Nanobody substitutions against a VapA/VapB family protein

The target is a VapA/VapB family virulence-associated protein from Gilvimarinus: MTAINEQPIRLATDFAKHCKGMLDASALSRAVQLLESTTENRLRTQTPLDAEGSLSSLIYYIKVRCCVAGGRCFSGRVWGQGLANSGTLCGDLYPAEGCSLDDVYCRTCEFTYTATPAYTAVYFFDFNELLLGHFQAGAVDKVYSAGKGEGGWR

The starting nanobody and initial baseline, numbered sequentially along its chain, is: EVQLQASGGGLVQAGGSLRLSCAASGSFSFIFRMAWYRQSPGKERELVAKSGVESTYVADSVKGRFTISNDAAKNTVDLQMNSLKPEDTAVYYCNANVATLRGGLSVYQNVWGQGTQVTVSS

The two are predicted to dock like this:
């Protein structure tokens, strides 16, 4: 019934809850709307962009990586936060409605992430905090964490 | 509980300069980013410049004329506005994203300051 490791409505609700305060109110609302617009039809008809990533919890920051198979790799840091565990992530990259993969590569400069016992997601934003896409993967650990940072694709 | 105090606006002739300053105060661990937005009558609020932990951005419409800088010790961000044009007339708003660290978790707040009027006469 549900997609493996993801339900569109739950993802948008979790994003709004866990990323509250990380964006201004209108940017948060726009991102939530884009996540809510993910439909069963889009999930069934969109070719997945295979991606692998990691969360690395270091003393002063969490390092986040996401590499699209045959494509570019994202790298970013969440300063001032420790995470209980590090882990590798296998999942898919989903460009936002109206965005191409090239938009994600060329425009990303900020990101947020959410790690829950059920899944890990990384959300990519341009300098105006417009959601460009997200990486969805399985859970790393059984603890909740969320954060915001800067990064880009190369 | 986090407050932003903006200052430095006013009236200036075209070609002149102004420096806006925004100071953050209250209970927080660090500032993730600070930014300046502006809003002209009848238009939507637009990003002018922002200073993050690792990077800065300046809007194309003001690139080369405006410079953003921060002072982490004072929790301030300044917008130096040079070569001002009548089209720069607007209310300028400071915005900040601050974080509080609690046991390895970050709690974020997005906060707006009061607007400060900048008027550029011809």
């Amino acid at each position: 019934m549900t997609a493996i490791n993801e339900q569109p409505i739950r993802l948008a609700t979790d994003f709004a809850k866990h990323c509250k305060g990380m964006l201004d109110a209108s940017a948060l609302s726009r991102a939530v709307q884009l996540l809510e617009s993910t439909t069963e039809n889009r999930l069934r008809t969109q070719t997945p962009l295979d991606a692998e990533g990691s969360l690395s919890s270091l003393i002063y920051y969490i390092k986040v990586r996401c590499c699209v198979a045959g494509g570019r790799c994202f790298s970013g840091r969440v300063w001032g936060q420790g995470l209980a565990n590090s882990g590798t992530l296998c999942g898919d990259l989903y460009p936002a409605e109206g965005c191409s993969l090239d938009d994600v590569y060329c425009r990303t400069c900020e990101f947020t992430y959410t790690a829950t016992p059920a899944y890990t997601a990384v959300y990519f934003f341009d300098f105006n905090e417009l959601l460009l896409g997200h990486f969805q993967a399985g859970a790393v650990d059984k603890v909740y964490s969320a954060g915001k940072g800067e990064g880009g694709w190369r | 509980e986090v407050q932003l105090q903006a200052s430095g606006g006013g009236l200036v002739q075209a070609g002149g300069s102004l420096r806006l300053s925004c100071a953050a105060s209250g209970s927080f661990s660090f500032i993730f980013r600070m930014a300046w937005y502006r809003q002209s009558p009848g238009k939507e609020r637009e990003l002018v410049a922002k200073s993050g932990v690792e990077s800065t951005y300046v809007a194309d419409s003001v690139k080369g004329r405006f410079t953003i800088s921060n002072d982490a010790a004072k929790n301030t961000v300044d917008l130096q506005m040079n070569s001002l044009k009548p089209e720069d007339t607007a209310v300028y708003y400071c915005n900040a994203n601050v974080a509080t660290l609690r046991g390895g978790l970050s709690v974020y707040q997005n906060v707006w300051g009061q607007g400060t009027q900048v008027t550029v006469s011809s």

All structures and outcomes here come from computation rather than measurement, and real binding may differ.

1. Does G52D+S55K+Y57W+L105F give the target a stronger partner than the baseline? No, a far weaker one is predicted. In the baseline's CDR2, G52 grazes target E150, S55 hydrogen-bonds to it and Y57 rests on target F127, while L105 in CDR3 touches target S145. The variant has no reliable pose. Aspartate near E150 could be repelled, but no substitution can be singled out.

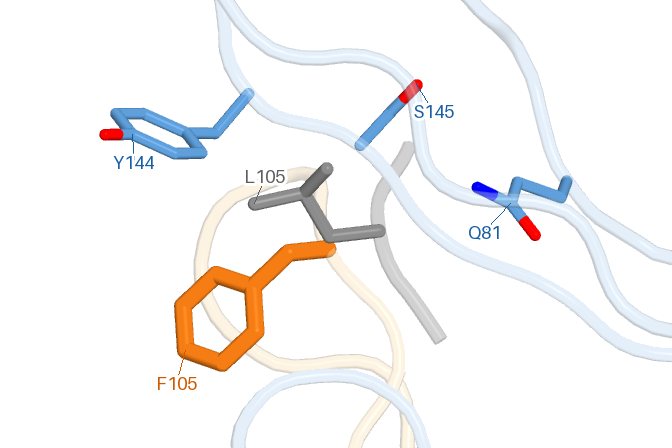
L105F laid onto the earlier pose near target Q81, Y144 and S145, with the old side chain gray, the new orange and target residues blue. Only one of the repeated predictions is pictured each time, with dashes for its possible hydrogen bonds; the discussion ignores those that don't recur across predictions.

2. Would dropping F32S+G52Y+L105N+Y108T mean missing a better binder? No, predicted binding declines steeply. Baseline F32 in CDR1 lies against target K148, G149 and E150. Y108 in CDR3 covers target G21, M22, G147 and K148 and hydrogen-bonds to the K148 backbone. Replacing both rings with small polar groups may strip away this packing, though the variant's placement is too uncertain to tell.

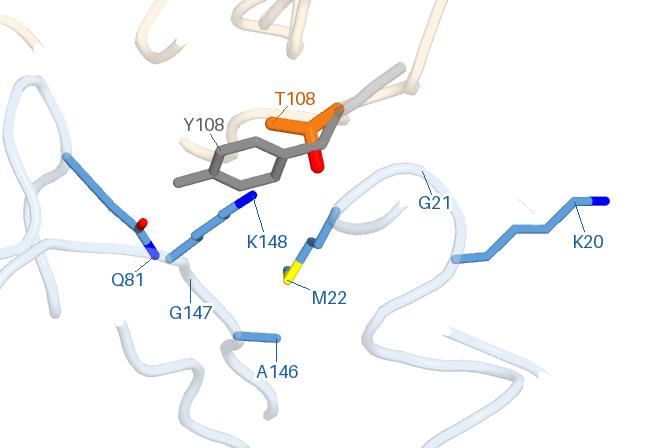
Y108T laid onto the earlier pose, near target G21, M22 and K148.

3. What does R33H+E54L+N97E+N110H do to binding? It weakens predicted binding. In CDR1, H33 trades arginine's salt bridge with target E129 for hydrogen bonds to target E110 and E150. In CDR2, leucine cannot keep E54's salt bridge with target R77 or its hydrogen bond to target W79. In CDR3, E97 pairs with target K148 but sits near the like-charged E129, and positions 97 and 110 both lose their hydrogen bonds to target G21. The new bonds apparently fail to repay these losses.

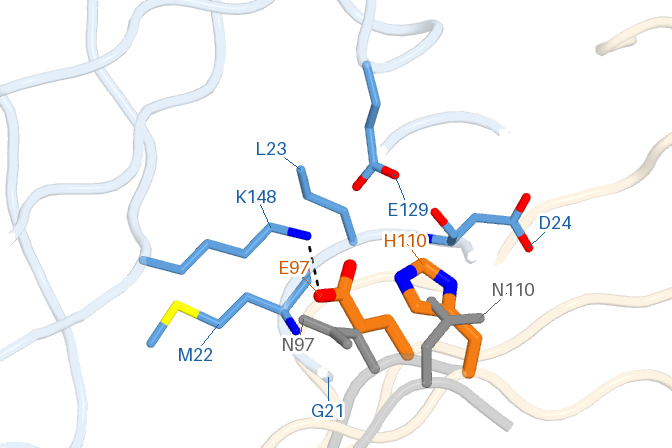
N97E and N110H near target G21, D24, E129 and K148.

4. Does the E54R variant outperform the baseline at binding? No, it is predicted to underperform badly. The glutamate's bonds to target R77, W79 and E150 disappear, and arginine only skims target E150 and G151. Binder N97 also loses its bond to target G21, though Y108 gains one to the W79 backbone. Position 54 seems to need an acid facing R77, even with the negative E150 nearby.

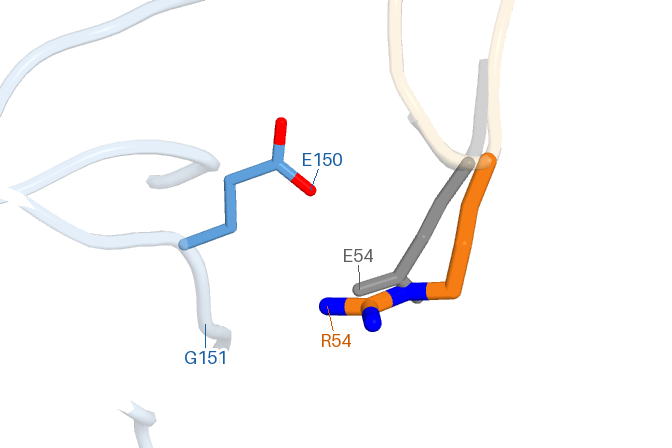
E54R near target E150 and G151, with the old binder laid onto the new pose.

5. How would L105V change the binder's engagement with the target? Predicted engagement is essentially unchanged, and the baseline stays. The shorter valine gives up leucine's contact with target S145 and finds no lasting replacement, so that contact probably contributes little.

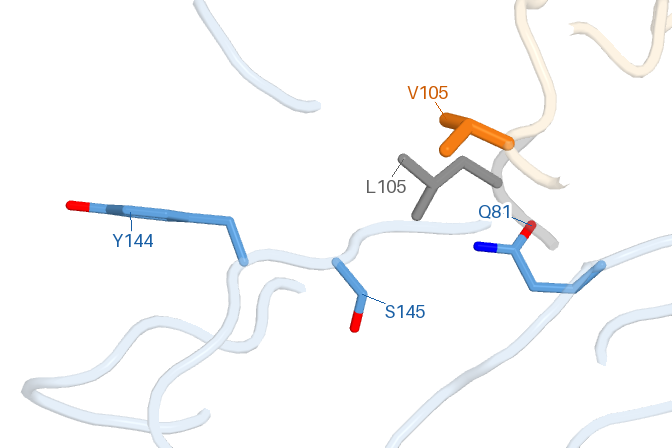
L105V near target Q81, Y144 and S145.

6. Is Y108V a gain, a loss or a wash? A large predicted loss. This substitution alone leaves the nanobody without a dependable pose. Valine is hydrophobic but probably too short to span the target surface from G21 and M22 to K148, where glycines leave room for a flat ring.

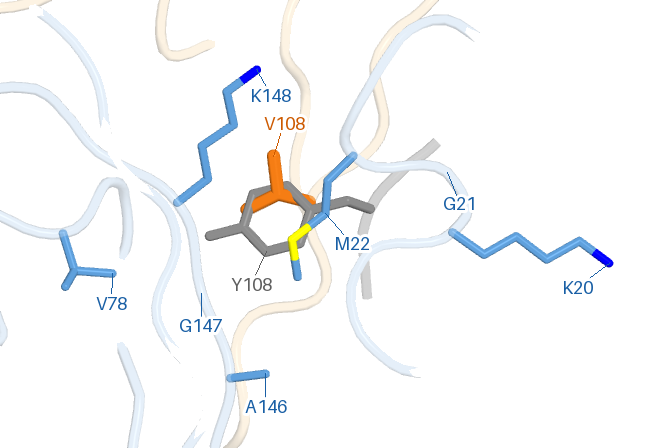
Y108V near target G21, M22, G147 and K148.

7. Does K50H+E54D+S55D+L105Y make a stronger partner for the target? No, the modelled partner is much weaker, with no settled pose. Baseline K50 in CDR2 forms a salt bridge with target E110 and hydrogen-bonds to the target F127 backbone. Histidine is shorter and mostly uncharged, D54 has less reach toward target R77, and D55 brings negative charge toward target E150. Any of these could contribute.

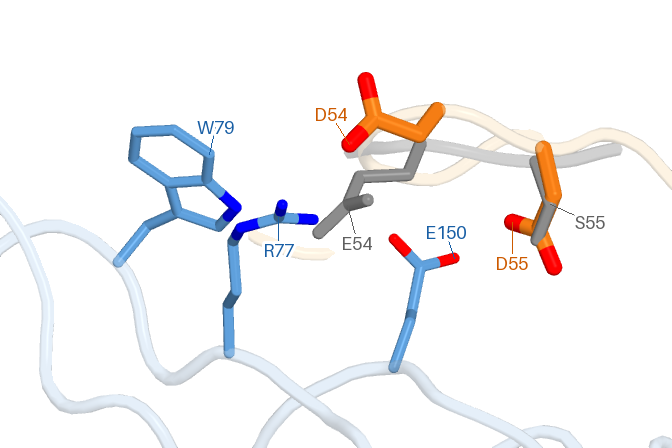
E54D and S55D laid onto the earlier pose, near target R77, W79 and E150.

8. Would leaving out R33T+K50R+S55N+Y108S forfeit a better binder? No, binding is expected to fall sharply. The model cannot place this variant with confidence. Serine removes the ring at binder position 108, which fits the valine result, but the changes facing target E129, E110 and E150 cannot be judged separately.

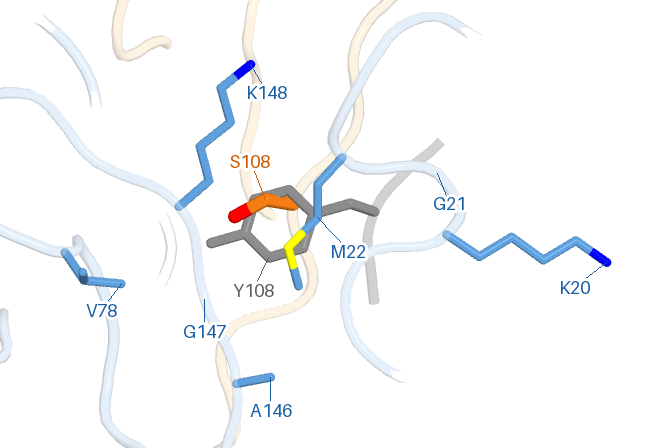
Y108S near target G21, M22, G147 and K148.

9. What does F32L+V53I+L101D+Y108G do to binding? It greatly weakens predicted binding, and no trustworthy pose emerges. Baseline V53 in CDR2 leans on target W79, and L101 in CDR3 on target G80. Losing the binder's rings at 32 and 108, both beside target K148, is a plausible cause and could mask whatever the other substitutions do.

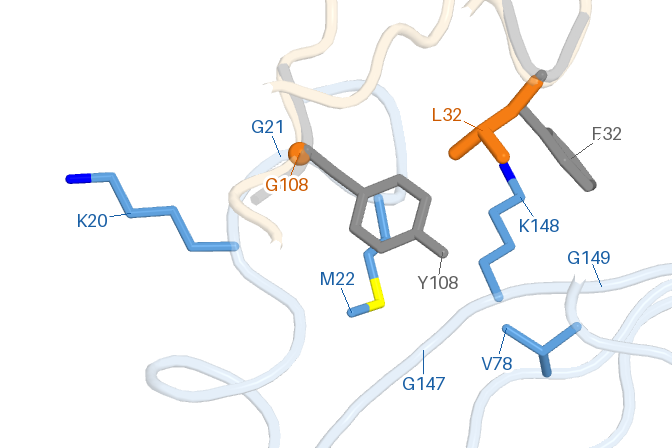
Y108G and F32L laid onto the earlier pose, near target G21, M22, K148 and G149.

10. Does S55K outperform the baseline at binding? No, they are predicted to perform alike. In place of serine's hydrogen bond to target E150, lysine lies along E150 and G151 and makes hydrogen bonds involving backbone atoms, with no salt bridge. The exchange appears even, suggesting that S55K alone does not explain trial 1.

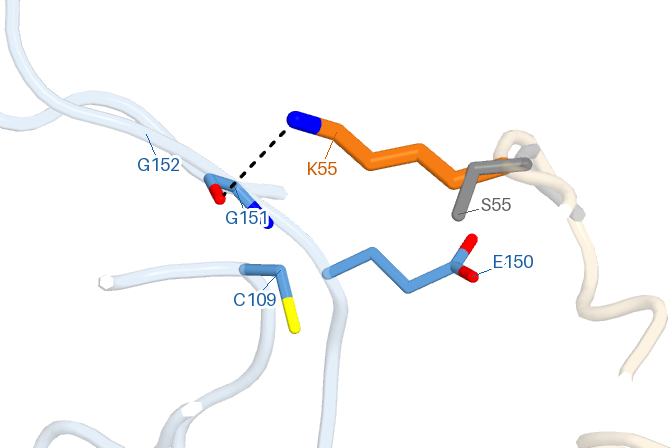
S55K near target E150, G151 and G152.

11. How would F32Y+R33A+K50E+Y108F change engagement with the target? It severely weakens modelled engagement, leaving the pose unresolved. Binder positions 32 and 108 stay aromatic, but the positive charges that paired with target E129 and E110 are gone, and E50 would put an acid against E110. Repulsion is a reasonable suspect, and phenylalanine at 108 cannot be judged from this combination.

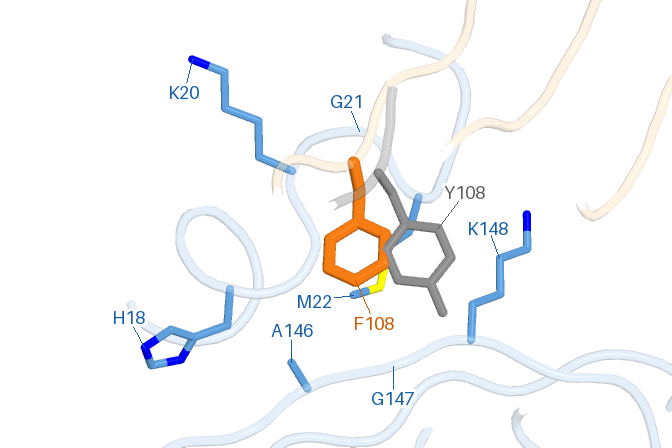
Y108F laid onto the earlier pose, near target G21, M22 and K148.

12. What about S55A: gain, loss or wash? A predicted wash. Alanine has no hydroxyl to bond with target E150 and only brushes it. Together with the lysine result, this suggests that serine's hydrogen bond is dispensable.

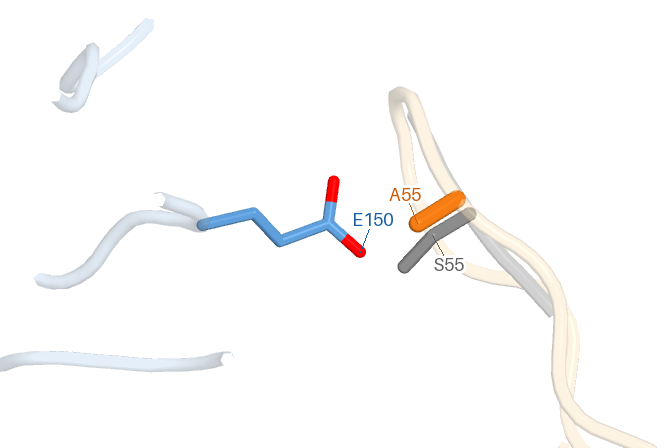
S55A beside target E150.

13. Does the target get a stronger partner from F32Y+R33A+Y57I+Q109H? No, a much weaker one is expected, with no credible pose. The substitutions add a hydroxyl to the ring on target K148 to E150, remove the salt bridge with target E129, take a ring off target F127 and alter a CDR3 residue grazing target G21. F32Y+R33A also appears in trial 11, but the contacts do not identify a cause.

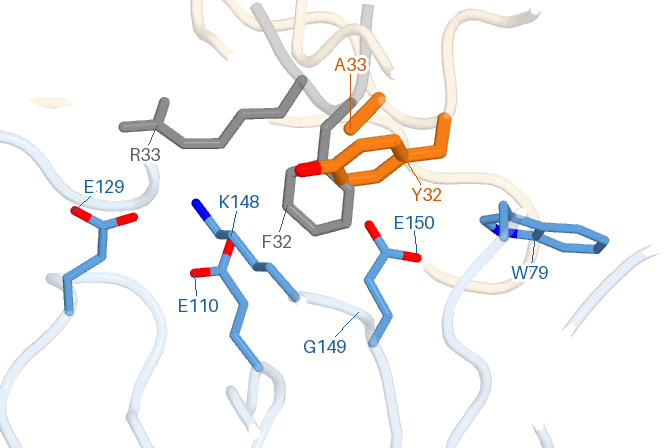
F32Y and R33A near target E110, E129, K148 and E150.

14. Would discarding V53T mean passing up a better binder? No, it is predicted to bind about the same. Threonine loses valine's packing on target W79, keeps the backbone hydrogen bond to target E150 and adds a side-chain bond there. Binder S106 also gains a backbone bond to target Q81. The polar gains seem to offset the lost packing.

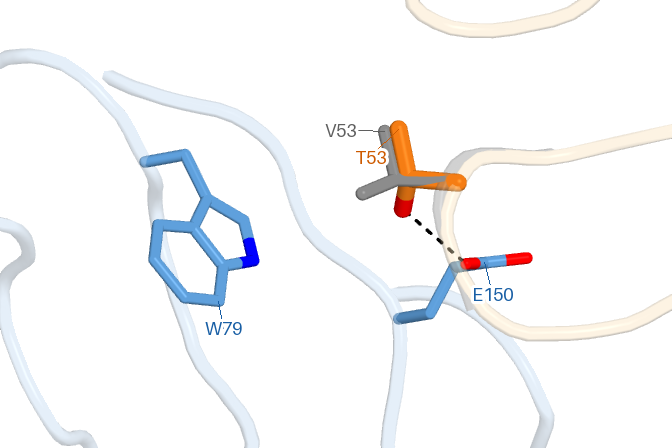
V53T near target W79 and E150.

15. What does F30Y+G104S+L105P+N110K do to binding? It weakens computed binding drastically. Baseline F30 in CDR1 and G104 in CDR3 only skirt the target's W79 to G82 stretch, whereas N110 shares a backbone hydrogen bond with target G21 and rests on target L23 and D24. Replacing glycine and adding proline could reshape CDR3, but without a firm pose that remains a guess.

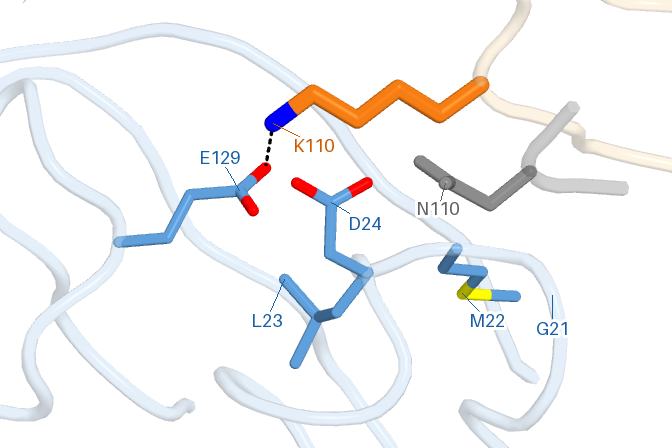
N110K near target G21, L23, D24 and E129.

16. Does the Y108W variant outperform the baseline at binding? Yes, it is predicted to outperform, and it becomes the new baseline. Tryptophan keeps the packing on target G21, M22 and K148, while losing the G147 contact and the hydrogen bond to the K148 backbone. The contacts alone do not explain the gain, though the broader ring may cover this patch better.

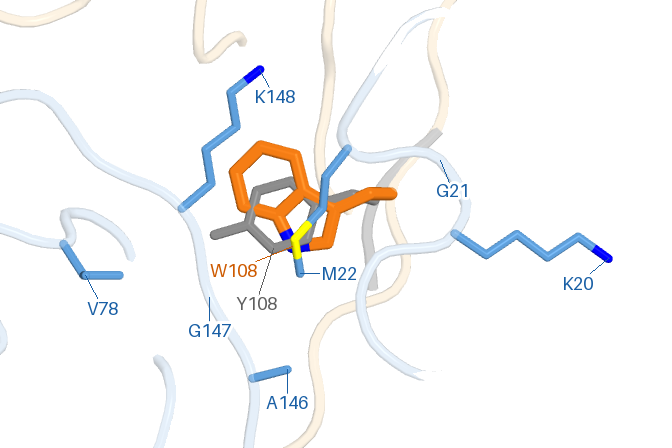
Y108W near target G21, M22, G147 and K148.

17. How would E54R change engagement now that the binder carries W108? It weakens predicted engagement. In this baseline, E54 shows no salt bridge with target R77 but rests on and hydrogen-bonds to target W79. Arginine loses those contacts and brings positive charge close to R77, while keeping the backbone bond to target E150. New contacts from binder F30 to target W79 and binder S106 to target A146 apparently do not compensate.

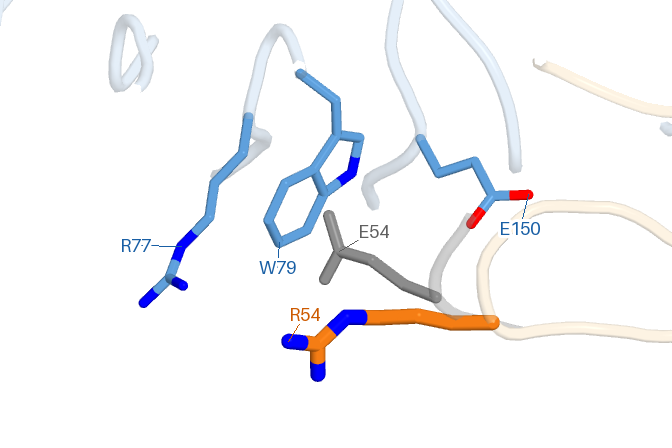
E54R near target R77, W79 and E150.

18. Is R33S+V53I+L105T+Q109A a gain, a loss or a wash? A predicted gain, and it becomes the baseline. S33 gives up arginine's salt bridge with target E129, but also removes a positive charge near target K148, and binder K50 now pairs with E129. I53 reaches target W79, whereas valine in the preceding baseline lay against target E150. Framework L47 gains contact with target N128, while T105 and A109 make only glancing contact. Better charge arrangement and packing may both help, but no substitution earns the credit alone.

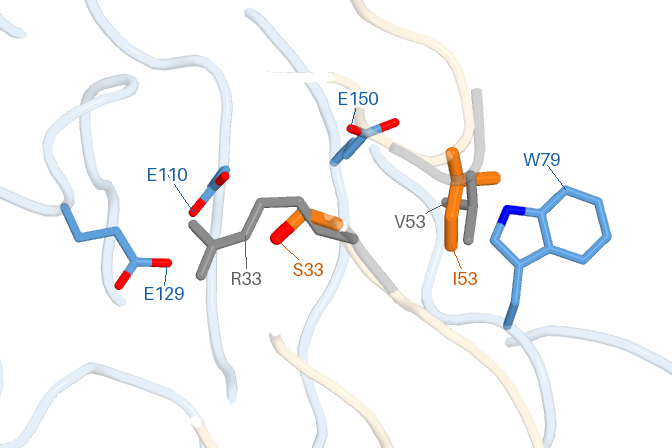
V53I and R33S near target W79, E110, E129 and E150.

The best design carries R33S+V53I+L105T+Y108W+Q109A and is predicted to bind far better than the start, with a confidently modelled interface: EVQLQASGGGLVQAGGSLRLSCAASGSFSFIFSMAWYRQSPGKERELVAKSGIESTYVADSVKGRFTISNDAAKNTVDLQMNSLKPEDTAVYYCNANVATLRGGTSVWANVWGQGTQVTVSS

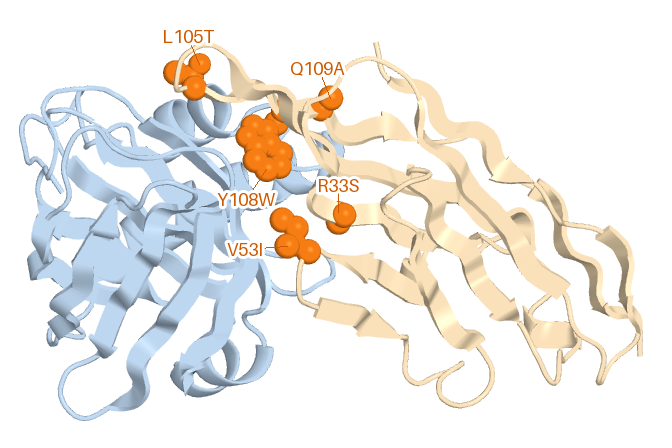
The final complex, with the target pale blue, the binder pale orange and side chains that differ from the start as orange spheres.

What does this target want from a binder? The predictions most clearly favor a large aromatic at binder position 108, preferably tryptophan, over target G21, M22 and K148, and glutamate at 54, facing target R77 and W79. They argue against a small side chain at 108 and arginine at 54.

The favored design also has lysine at 50 pairing with target E110 and E129, phenylalanine at 32 on target K148 to E150, and isoleucine at 53 on target W79. Binder L47 and Y57 meet target F127, N97 bonds to target G21 and K148, and N110 and W112 meet target D24. These residues are sensible to keep, though none is tested alone except position 53, which tolerates threonine. Positions 55 and 105 accept the single substitutions tried, and arginine at 33 can go, at least in the final combination. Acids facing target E110, E129 or E150 and proline at 105 warrant caution, although that evidence comes only from combined substitutions.